The binder covered a patch of helices, strands and loops on a glycosyltransferase subfamily 4-like N-terminal domain-containing protein from Cyanobacteriota. Aliphatic side chains lay there among charged groups and stretches of exposed backbone. The binder was a nanobody of 118 residues, and both chains are numbered sequentially here, without an antibody numbering scheme.

Target sequence: MYSIHKTLQDLGMKILFLDQSGKLGGAELFLLDLAKFYQDNCLVVLFEDGLFRQSLEQKQIPVQVLTAVPFKVRKDSHFFQSLGSLNTVIPLVSKVAQIANNYNIIYANTQKALVVGALASILSRRPLVYHLHDILSDEHFSPINRRLAVILANRFASLIITNSQATQAAFIEAGGQQDKTKVVYNGFEPKKYQIDIDLKDLRQKLDLESRFVVGHFSRLSPWKGQHILLEALTLCPDDTTAIFIGDALFGEEAYAQDLLERTEV

Starting nanobody: EVKLVESGGGLVQPGGSLRLSCAASGFTGKFNFMGWYRQTPGKQRDLVADINSNGSTKYGDSVKGRFTISRDNTKNTVYLQMNSLKPEDTAVYYCYALRFLNRFNLYWGQGTQVTVSS

A model of the two together, with the target as the first chain:
Amino acid sequence: MYSIHKTLQDLGMKILFLDQSGKLGGAELFLLDLAKFYQDNCLVVLFEDGLFRQSLEQKQIPVQVLTAVPFKVRKDSHFFQSLGSLNTVIPLVSKVAQIANNYNIIYANTQKALVVGALASILSRRPLVYHLHDILSDEHFSPINRRLAVILANRFASLIITNSQATQAAFIEAGGQQDKTKVVYNGFEPKKYQIDIDLKDLRQKLDLESRFVVGHFSRLSPWKGQHILLEALTLCPDDTTAIFIGDALFGEEAYAQDLLERTEV
Amino acid sequence: EVKLVESGGGLVQPGGSLRLSCAASGFTGKFNFMGWYRQTPGKQRDLVADINSNGSTKYGDSVKGRFTISRDNTKNTVYLQMNSLKPEDTAVYYCYALRFLNRFNLYWGQGTQVTVSS
Repeated sequence: MYSIHKTLQDLGMKILFLDQSGKLGGAELFLLDLAKFYQDNCLVVLFEDGLFRQSLEQKQIPVQVLTAVPFKVRKDSHFFQSLGSLNTVIPLVSKVAQIANNYNIIYANTQKALVVGALASILSRRPLVYHLHDILSDEHFSPINRRLAVILANRFASLIITNSQATQAAFIEAGGQQDKTKVVYNGFEPKKYQIDIDLKDLRQKLDLESRFVVGHFSRLSPWKGQHILLEALTLCPDDTTAIFIGDALFGEEAYAQDLLERTEV
Repeated sequence: EVKLVESGGGLVQPGGSLRLSCAASGFTGKFNFMGWYRQTPGKQRDLVADINSNGSTKYGDSVKGRFTISRDNTKNTVYLQMNSLKPEDTAVYYCYALRFLNRFNLYWGQGTQVTVSS
């Protein structure tokens, strides 16, 4: 079974990707890898400049940054403050719609991109695909932003791609239309992660021969739970070893020091 | 079972015209895209034209101004009017239909030969 992206790439479909961020988050790292399949048959439009633009250019992926020049709106009341977002969005939508006339599909990779992309899809008459990378839950989204995403996706997207069954389930639970969704798991190029290392030799150098090894890969912080794993190890067989790979960020050096003290026999 | 059936190919002199048709059966909804690709021996398929369910069209650069795509949603049929035909338009023309709703599916016709020669 071929992925949606392979089918679109094989058809030579021209994709207009929309992303709100100039920074490299998980959604942007995925888009960086995805855009390579489309090569010159895509354009990535960003609403903010930054390292993501530079990364796209380094990989010779077409990229354009659009910034709207907002008109100043008098802030006499809450009502006019609520309308201020329209002054920012309207010029951006118009420009995206104009660009979209040269493409077959508008592909929204973030929530602000969904808002702009839905309106641009109406104006350009190009179909909209929404890629939902995050679980729509109270833990990750305000109720208003969650409801807006569901309404716009149900109303204006022709296809909603979710990165997991959990993401799909949360979208449906929030009122999303199941028949518009398709789960497409995030993939990696296997060759990027192929290493030619003698694993037996590495285990010897790390003093891990014949041990059951548990790896914890994250920054060192209380919400990543390294201390919980240390406590769990006291319940494991003696040949269980945990390896923590990561460093402390600013303001969390005390936690990292406490973890080191707990690792002493 | 969804099936695409092309018709209207044949032999024509340079400067002549042909009209291709492609009818879809086995599906009662609307396809998000319907269109035409063409292929010469030993080469990849090239986009000729497509049309989405909202009526928006896209053409390959070599056919702009000479070819016109249209669709009849009530018959699930797409048409390609080919005018001012040139010898380089000689190819097998494949109908395609792409569906997003419920299932993401791509369908191809069997192809119809178009030959432009004096």

All structures and binding outcomes were predicted by computer, and none was measured. Each trial was compared with the working design, the best sequence up to that point.

The first trial, p.Ser56Met + p.Phe100Val, replaced a CDR2 serine hydrogen-bonded to target Arg126 and a CDR3 phenylalanine resting against target Ser158 and Leu159. The predicted effect on binding was strongly unfavorable. The complex could not be modelled reliably, and the loss could not be assigned to either mutation alone.

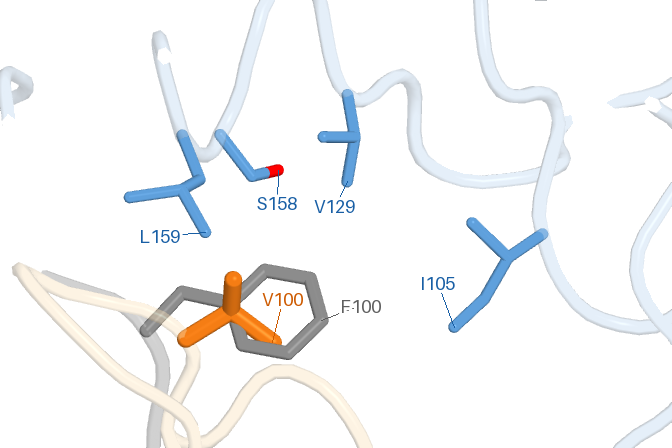
The p.Phe100Val site, with the old side chain gray, the new one orange, and target Ile105, Val129, Ser158 and Leu159 blue. Throughout, dashed lines are the polar contacts of just the one model drawn; the text counts only contacts that most of the models share.

Next, p.Leu106Asn changed a CDR3 leucine that lay against Thr7 and Leu11 on a target helix. With this mutation, the nanobody was predicted to bind more loosely. No dependable structure emerged, but a polar amide probably made a poor substitute for hydrocarbon beside the target's leucine.

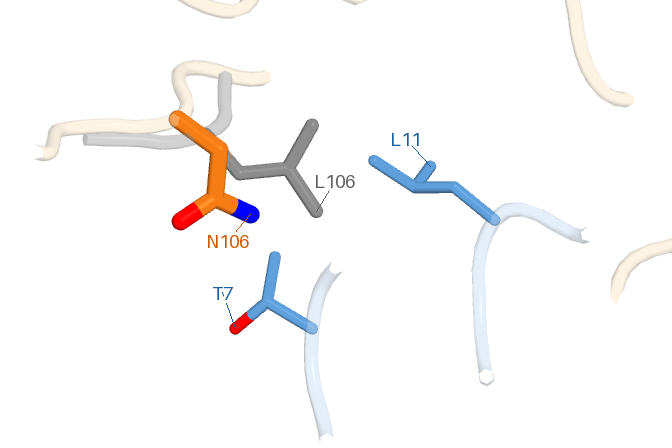
Mutation p.Leu106Asn beside target Thr7 and Leu11.

In p.Asn102Glu + p.Leu106Tyr, the same leucine changed along with CDR3 Asn102, whose backbone was hydrogen-bonded to that of target Asp179. The variant performed far worse than the working design in the predictions. Its placement was uncertain, though a carboxylate near the aspartate, a bulky ring against the helix, or both might have been responsible.

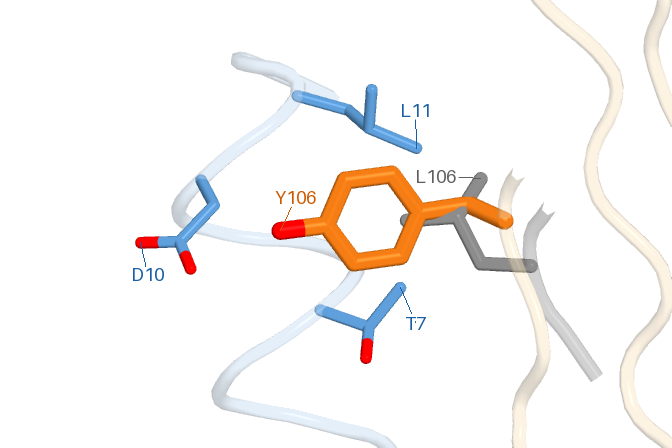
Mutation p.Leu106Tyr beside target Thr7, Asp10 and Leu11.

The p.Asn52Val trial altered a CDR2 asparagine that donated a hydrogen bond to the backbone of target Arg125. Computed binding strength was much lower than for the working design. No trustworthy binding geometry was found. Valine's side chain cannot form hydrogen bonds, so the mutation plausibly removed an anchor on this target loop.

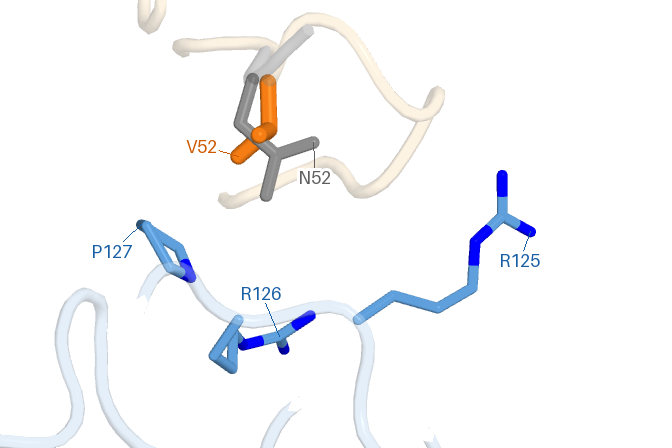
Mutation p.Asn52Val, overlaid on the earlier design's pose, with target Arg125, Arg126 and Pro127.

In CDR1, p.Phe33Leu replaced a ring nestled among target Met13, Asn104, Ile105 and Pro127. It amounted to a large downgrade in predicted binding. The new contacts could not be established, but hydrophobicity alone seemed insufficient: a broad, flat ring may have spanned these residues as leucine could not.

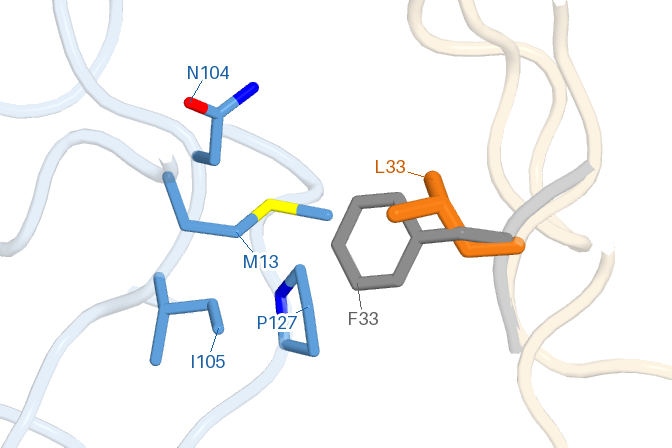
Mutation p.Phe33Leu, overlaid on the earlier design's pose, with target Met13, Asn104, Ile105 and Pro127.

The pair p.Asn52Tyr + p.Phe100Met revisited the amide bonded to the target's Arg125 backbone and the ring against its Ser158 and Leu159. The computed effect was unfavorable, and the starting sequence remained the working design. Loss of the asparagine's hydrogen bond again offered an explanation, although two mutations and an unresolved complex left the cause open.

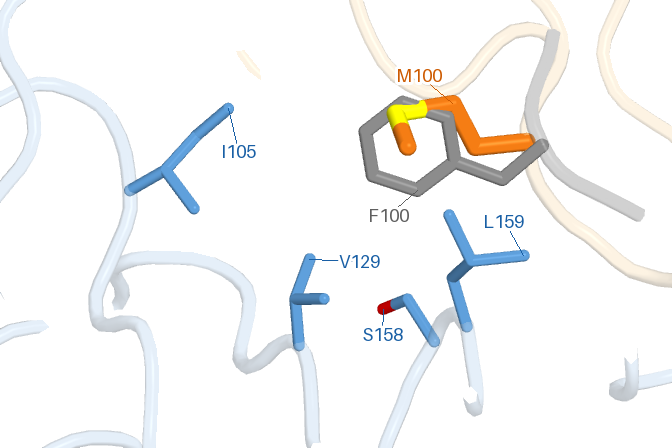
Mutation p.Phe100Met, overlaid on the earlier design's pose, with target Ile105, Val129, Ser158 and Leu159.

With p.Ser56Leu, the CDR2 hydroxyl bonded to target Arg126 gave way to a branched hydrocarbon. The nanobody was predicted to bind far more tightly, and this variant became the working design. The leucine lay along target Arg125 and Arg126, whose methylene chains offer nonpolar surface despite their charged tips. Elsewhere, binder Asn32 gained a hydrogen bond to target Ser158, while binder Leu101 and Phe104 met target Asp179 and Leu159, respectively. The gain may therefore have reflected a resettling of the interface once serine was gone, more than leucine's own packing.

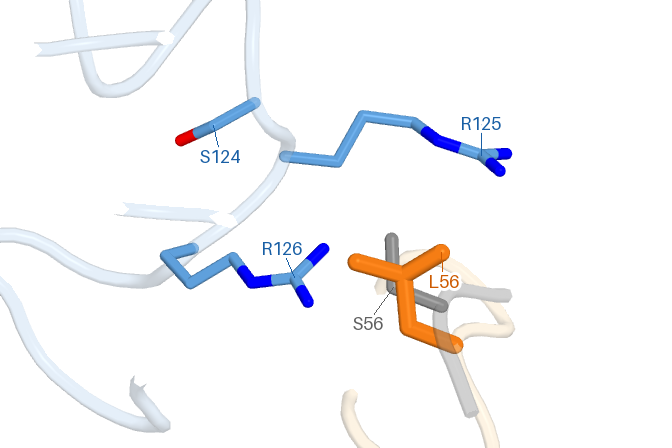
Mutation p.Ser56Leu beside target Ser124, Arg125 and Arg126.

In CDR3, p.Leu101Lys + p.Arg103Asn replaced the leucine touching target Asp179 and an arginine with no consistent partner. The variant outperformed the working design in the predictions, and both mutations were kept. The lysine preserved the contact with Asp179 and added a salt bridge, while the asparagine hydrogen-bonded to target Lys182. Better charge matching at either site could have accounted for the improvement.

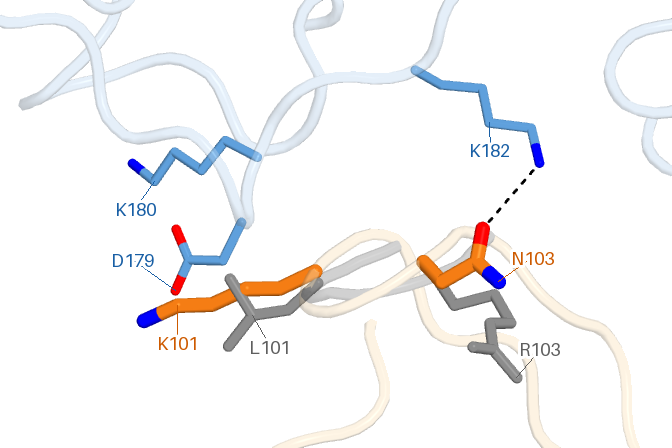
Mutations p.Leu101Lys + p.Arg103Asn beside target Asp179, Lys180 and Lys182.

The p.Lys58Arg trial concerned a CDR2 lysine that only grazed target Leu11, Gly12, Met13 and Asn104. Modelled binding strength rose above that of the working design, and the mutation was carried forward. Arginine hydrogen-bonded to the target backbone at Leu11 and Gly12 and leaned against Met13. Since the charge was unchanged, the benefit probably came from the reach and multiple donors of its guanidinium group.

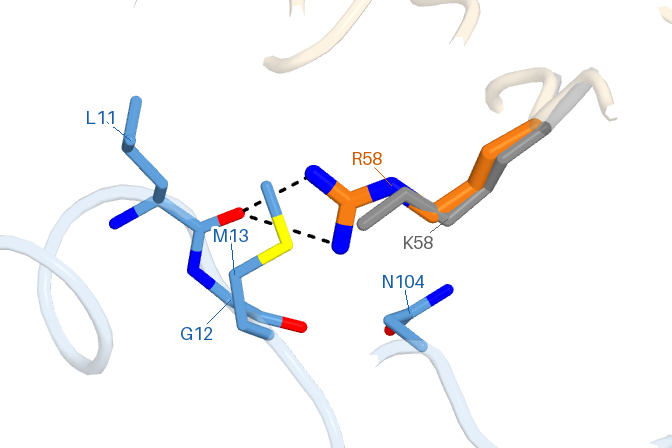
Mutation p.Lys58Arg beside target Leu11, Gly12, Met13 and Asn104.

At the base of CDR3, p.Tyr96Met exchanged a tyrosine that now rested on target Leu11. It was a neutral change for predicted binding and was not retained. Methionine touched the same leucine, and binder Lys101 picked up a contact with target Lys180. The aromatic ring appeared dispensable here.

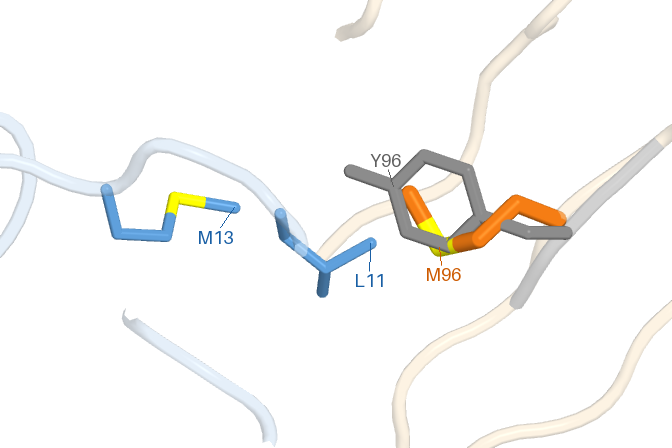
Mutation p.Tyr96Met beside target Leu11 and Met13.

That tyrosine changed again in p.Asn54Lys + p.Tyr96Asn, together with a CDR2 asparagine that engaged target Arg125 through packing and hydrogen bonds. The predicted effect was neutral, so the working design stood. The lysine still lay against Arg125 but lacked the hydrogen bonds, and the new asparagine scarcely reached target Leu11. Unless the mutations offset each other, the lost interactions probably contributed little.

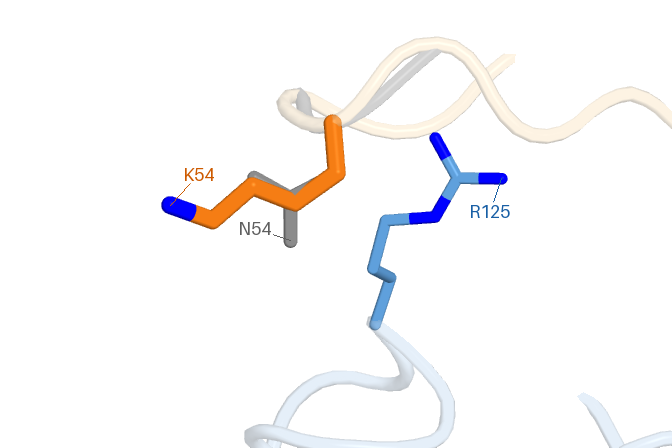
Mutation p.Asn54Lys beside target Arg125.

The p.Phe104Trp mutation enlarged a CDR3 ring seated on the target's helical Ile4, Thr7 and Leu8. With tryptophan in place, the nanobody was expected to bind more loosely. The indole hydrogen-bonded to target Ser3 and touched Ser3, Ile4 and Lys182, leaving Thr7 and Leu8. Binder Phe100 and Asn102 gained contacts, but binder Leu106 parted from target Leu11. The new interactions apparently did not repay the disturbed fit along the helix.

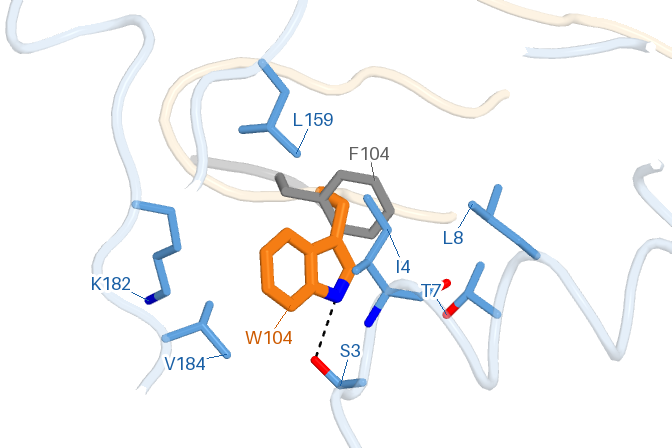
Mutation p.Phe104Trp among target Ser3, Ile4, Thr7, Leu8, Leu159, Lys182 and Val184.

The combination p.Tyr96Asp + p.Asn102Val altered the CDR3 residues that touched target Leu11 and paired with the backbone of target Asp179. In the predictions it fared far worse than the working design, and no reliable complex was obtained. Because binder position 96 had tolerated methionine and asparagine, loss of its ring was an unlikely cause. A charge beside the target's leucine, or a branched valine distorting the binder's loop, was more plausible.

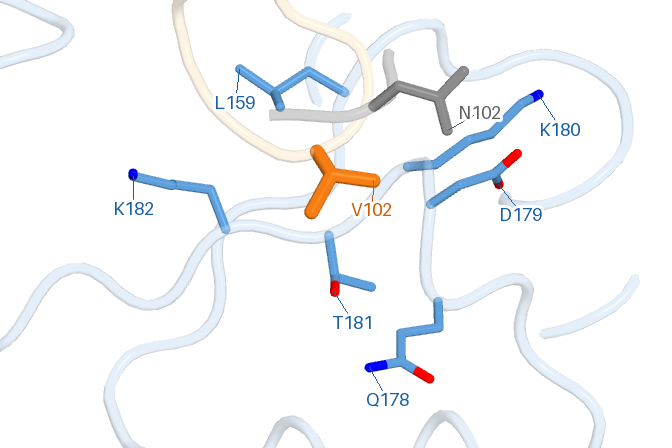
Mutation p.Asn102Val, overlaid on the earlier design's pose, with target Leu159 and Gln178 through Lys182.

In p.Phe100Trp, the CDR3 ring against target Ser158 and Leu159 was changed on its own. Computed binding strength was about level with the working design, which was left unchanged. Tryptophan kept both contacts and extended to target Ile105, Pro127 and Val129. The site seemed to have room for it, but the contacts did not explain why wider packing brought no gain.

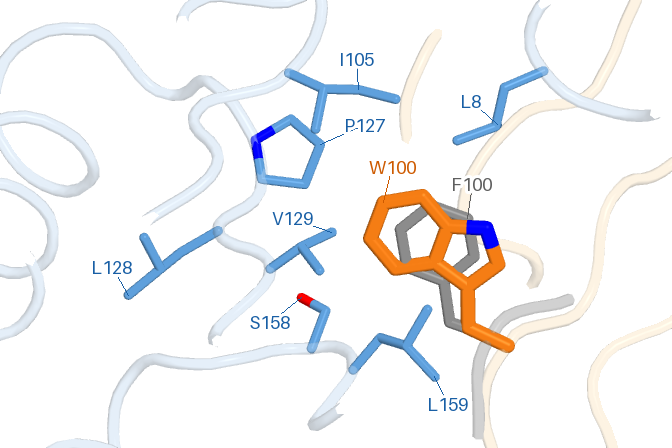
Mutation p.Phe100Trp among target residues including Ile105, Pro127, Val129, Ser158 and Leu159.

The p.Phe104Tyr trial added a hydroxyl to the ring lying on target Ile4, Thr7 and Leu8. This was a severe downgrade in modelled binding. Tyrosine touched target Ser3, Ile4 and Thr7 but not Leu8, and binder Leu106 again lost target Leu11, despite new contacts from binder Phe100 and Asn102. As with tryptophan, a larger ring bearing a polar group seemed ill suited to this nonpolar seat.

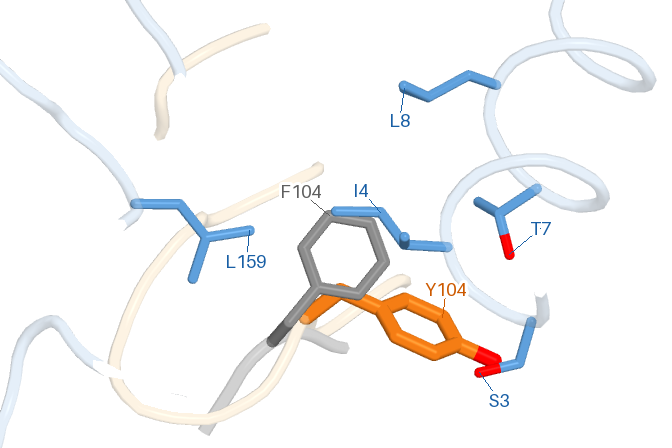
Mutation p.Phe104Tyr among target Ser3, Ile4, Thr7, Leu8 and Leu159.

Back in CDR2, p.Leu56Ala shortened the side chain lying along target Arg125 and Arg126. The nanobody was predicted to bind much as before, and leucine stayed. Alanine only brushed the arginines, binder Asn54 lost its hydrogen bond to the Arg125 backbone, and binder Phe33 gained contact with target Asn104. Leucine's bulk thus seemed unnecessary by this stage. Perhaps removing serine had mattered most, or the mutations adopted since had made the packing redundant.

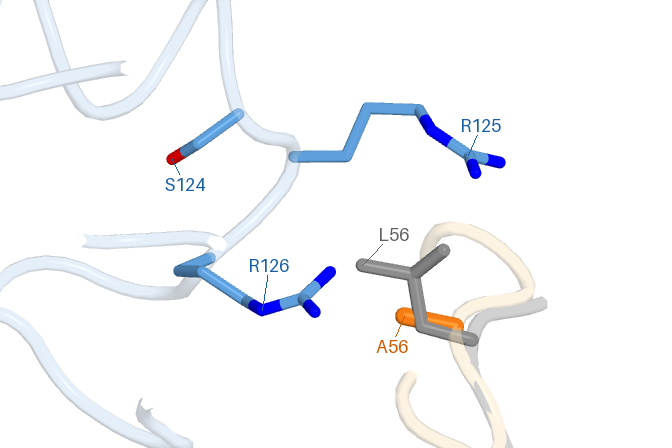
Mutation p.Leu56Ala beside target Ser124, Arg125 and Arg126.

The p.Arg58Tyr mutation replaced the CDR2 arginine that bonded to the backbone of target Leu11 and Gly12 and touched Met13. Its predicted performance fell below that of the working design. Tyrosine, joined by binder Phe33, settled against target Asn104 instead. The backbone hydrogen bonds were gone, supporting the inference that they underlay arginine's advantage.

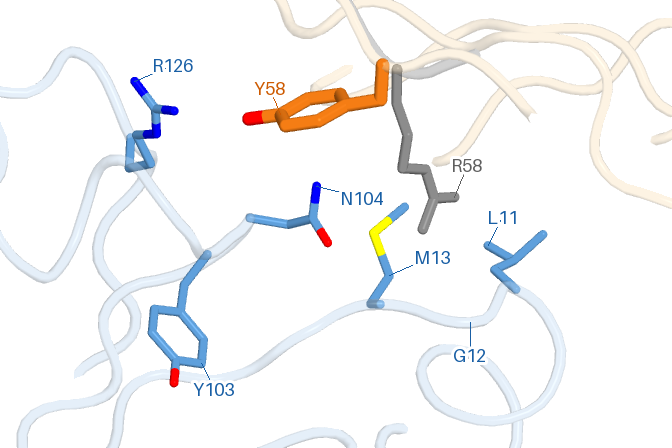
Mutation p.Arg58Tyr among target Leu11, Gly12, Met13, Tyr103, Asn104 and Arg126.

The best design overall carried p.Ser56Leu + p.Lys58Arg + p.Leu101Lys + p.Arg103Asn. It was predicted to bind far better than the starting nanobody, with a confidently modelled interface.

Final nanobody: EVKLVESGGGLVQPGGSLRLSCAASGFTGKFNFMGWYRQTPGKQRDLVADINSNGLTRYGDSVKGRFTISRDNTKNTVYLQMNSLKPEDTAVYYCYALRFKNNFNLYWGQGTQVTVSS

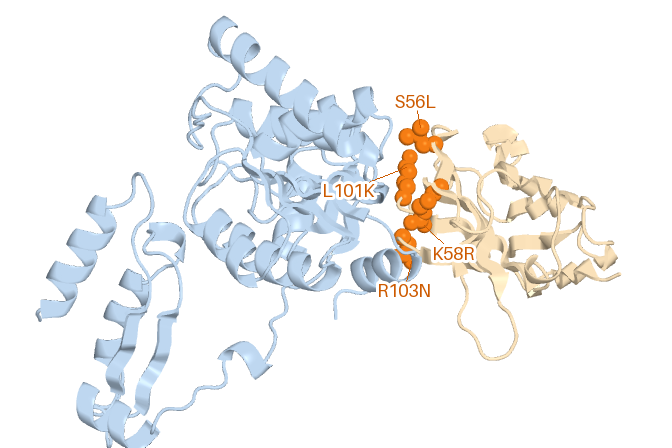
The final complex, with the target pale blue, the binder pale orange, and side chains that differ from the start as orange spheres.

For this target, the predictions favored closely fitted nonpolar groups combined with hydrogen bonds to exposed backbone. Binder Phe33 covered the patch around target Ile105 and Pro127, while binder Phe104 and Leu106 lay along the helix from Ile4 to Leu11, joined by the untested framework residues Tyr37 and Trp108. The preferred donors were binder Asn52, facing the backbone of target Arg125, and binder Arg58, facing that of target Leu11 and Gly12. Binder Lys101 and Asn103 were favored as a pair opposite target Asp179 and Lys182.

Binder position 56 did better with leucine than serine, though alanine later sufficed, and positions 54, 96 and 100 allowed some variation. The predictions argued against shrinking the binder's ring at 33, putting a larger or more polar ring at 104, placing an amide at 106, or giving up the hydrogen bonds at 52 and 58. Aspartate at 96 and replacements at 102 also warranted caution, although they were tried only in combinations.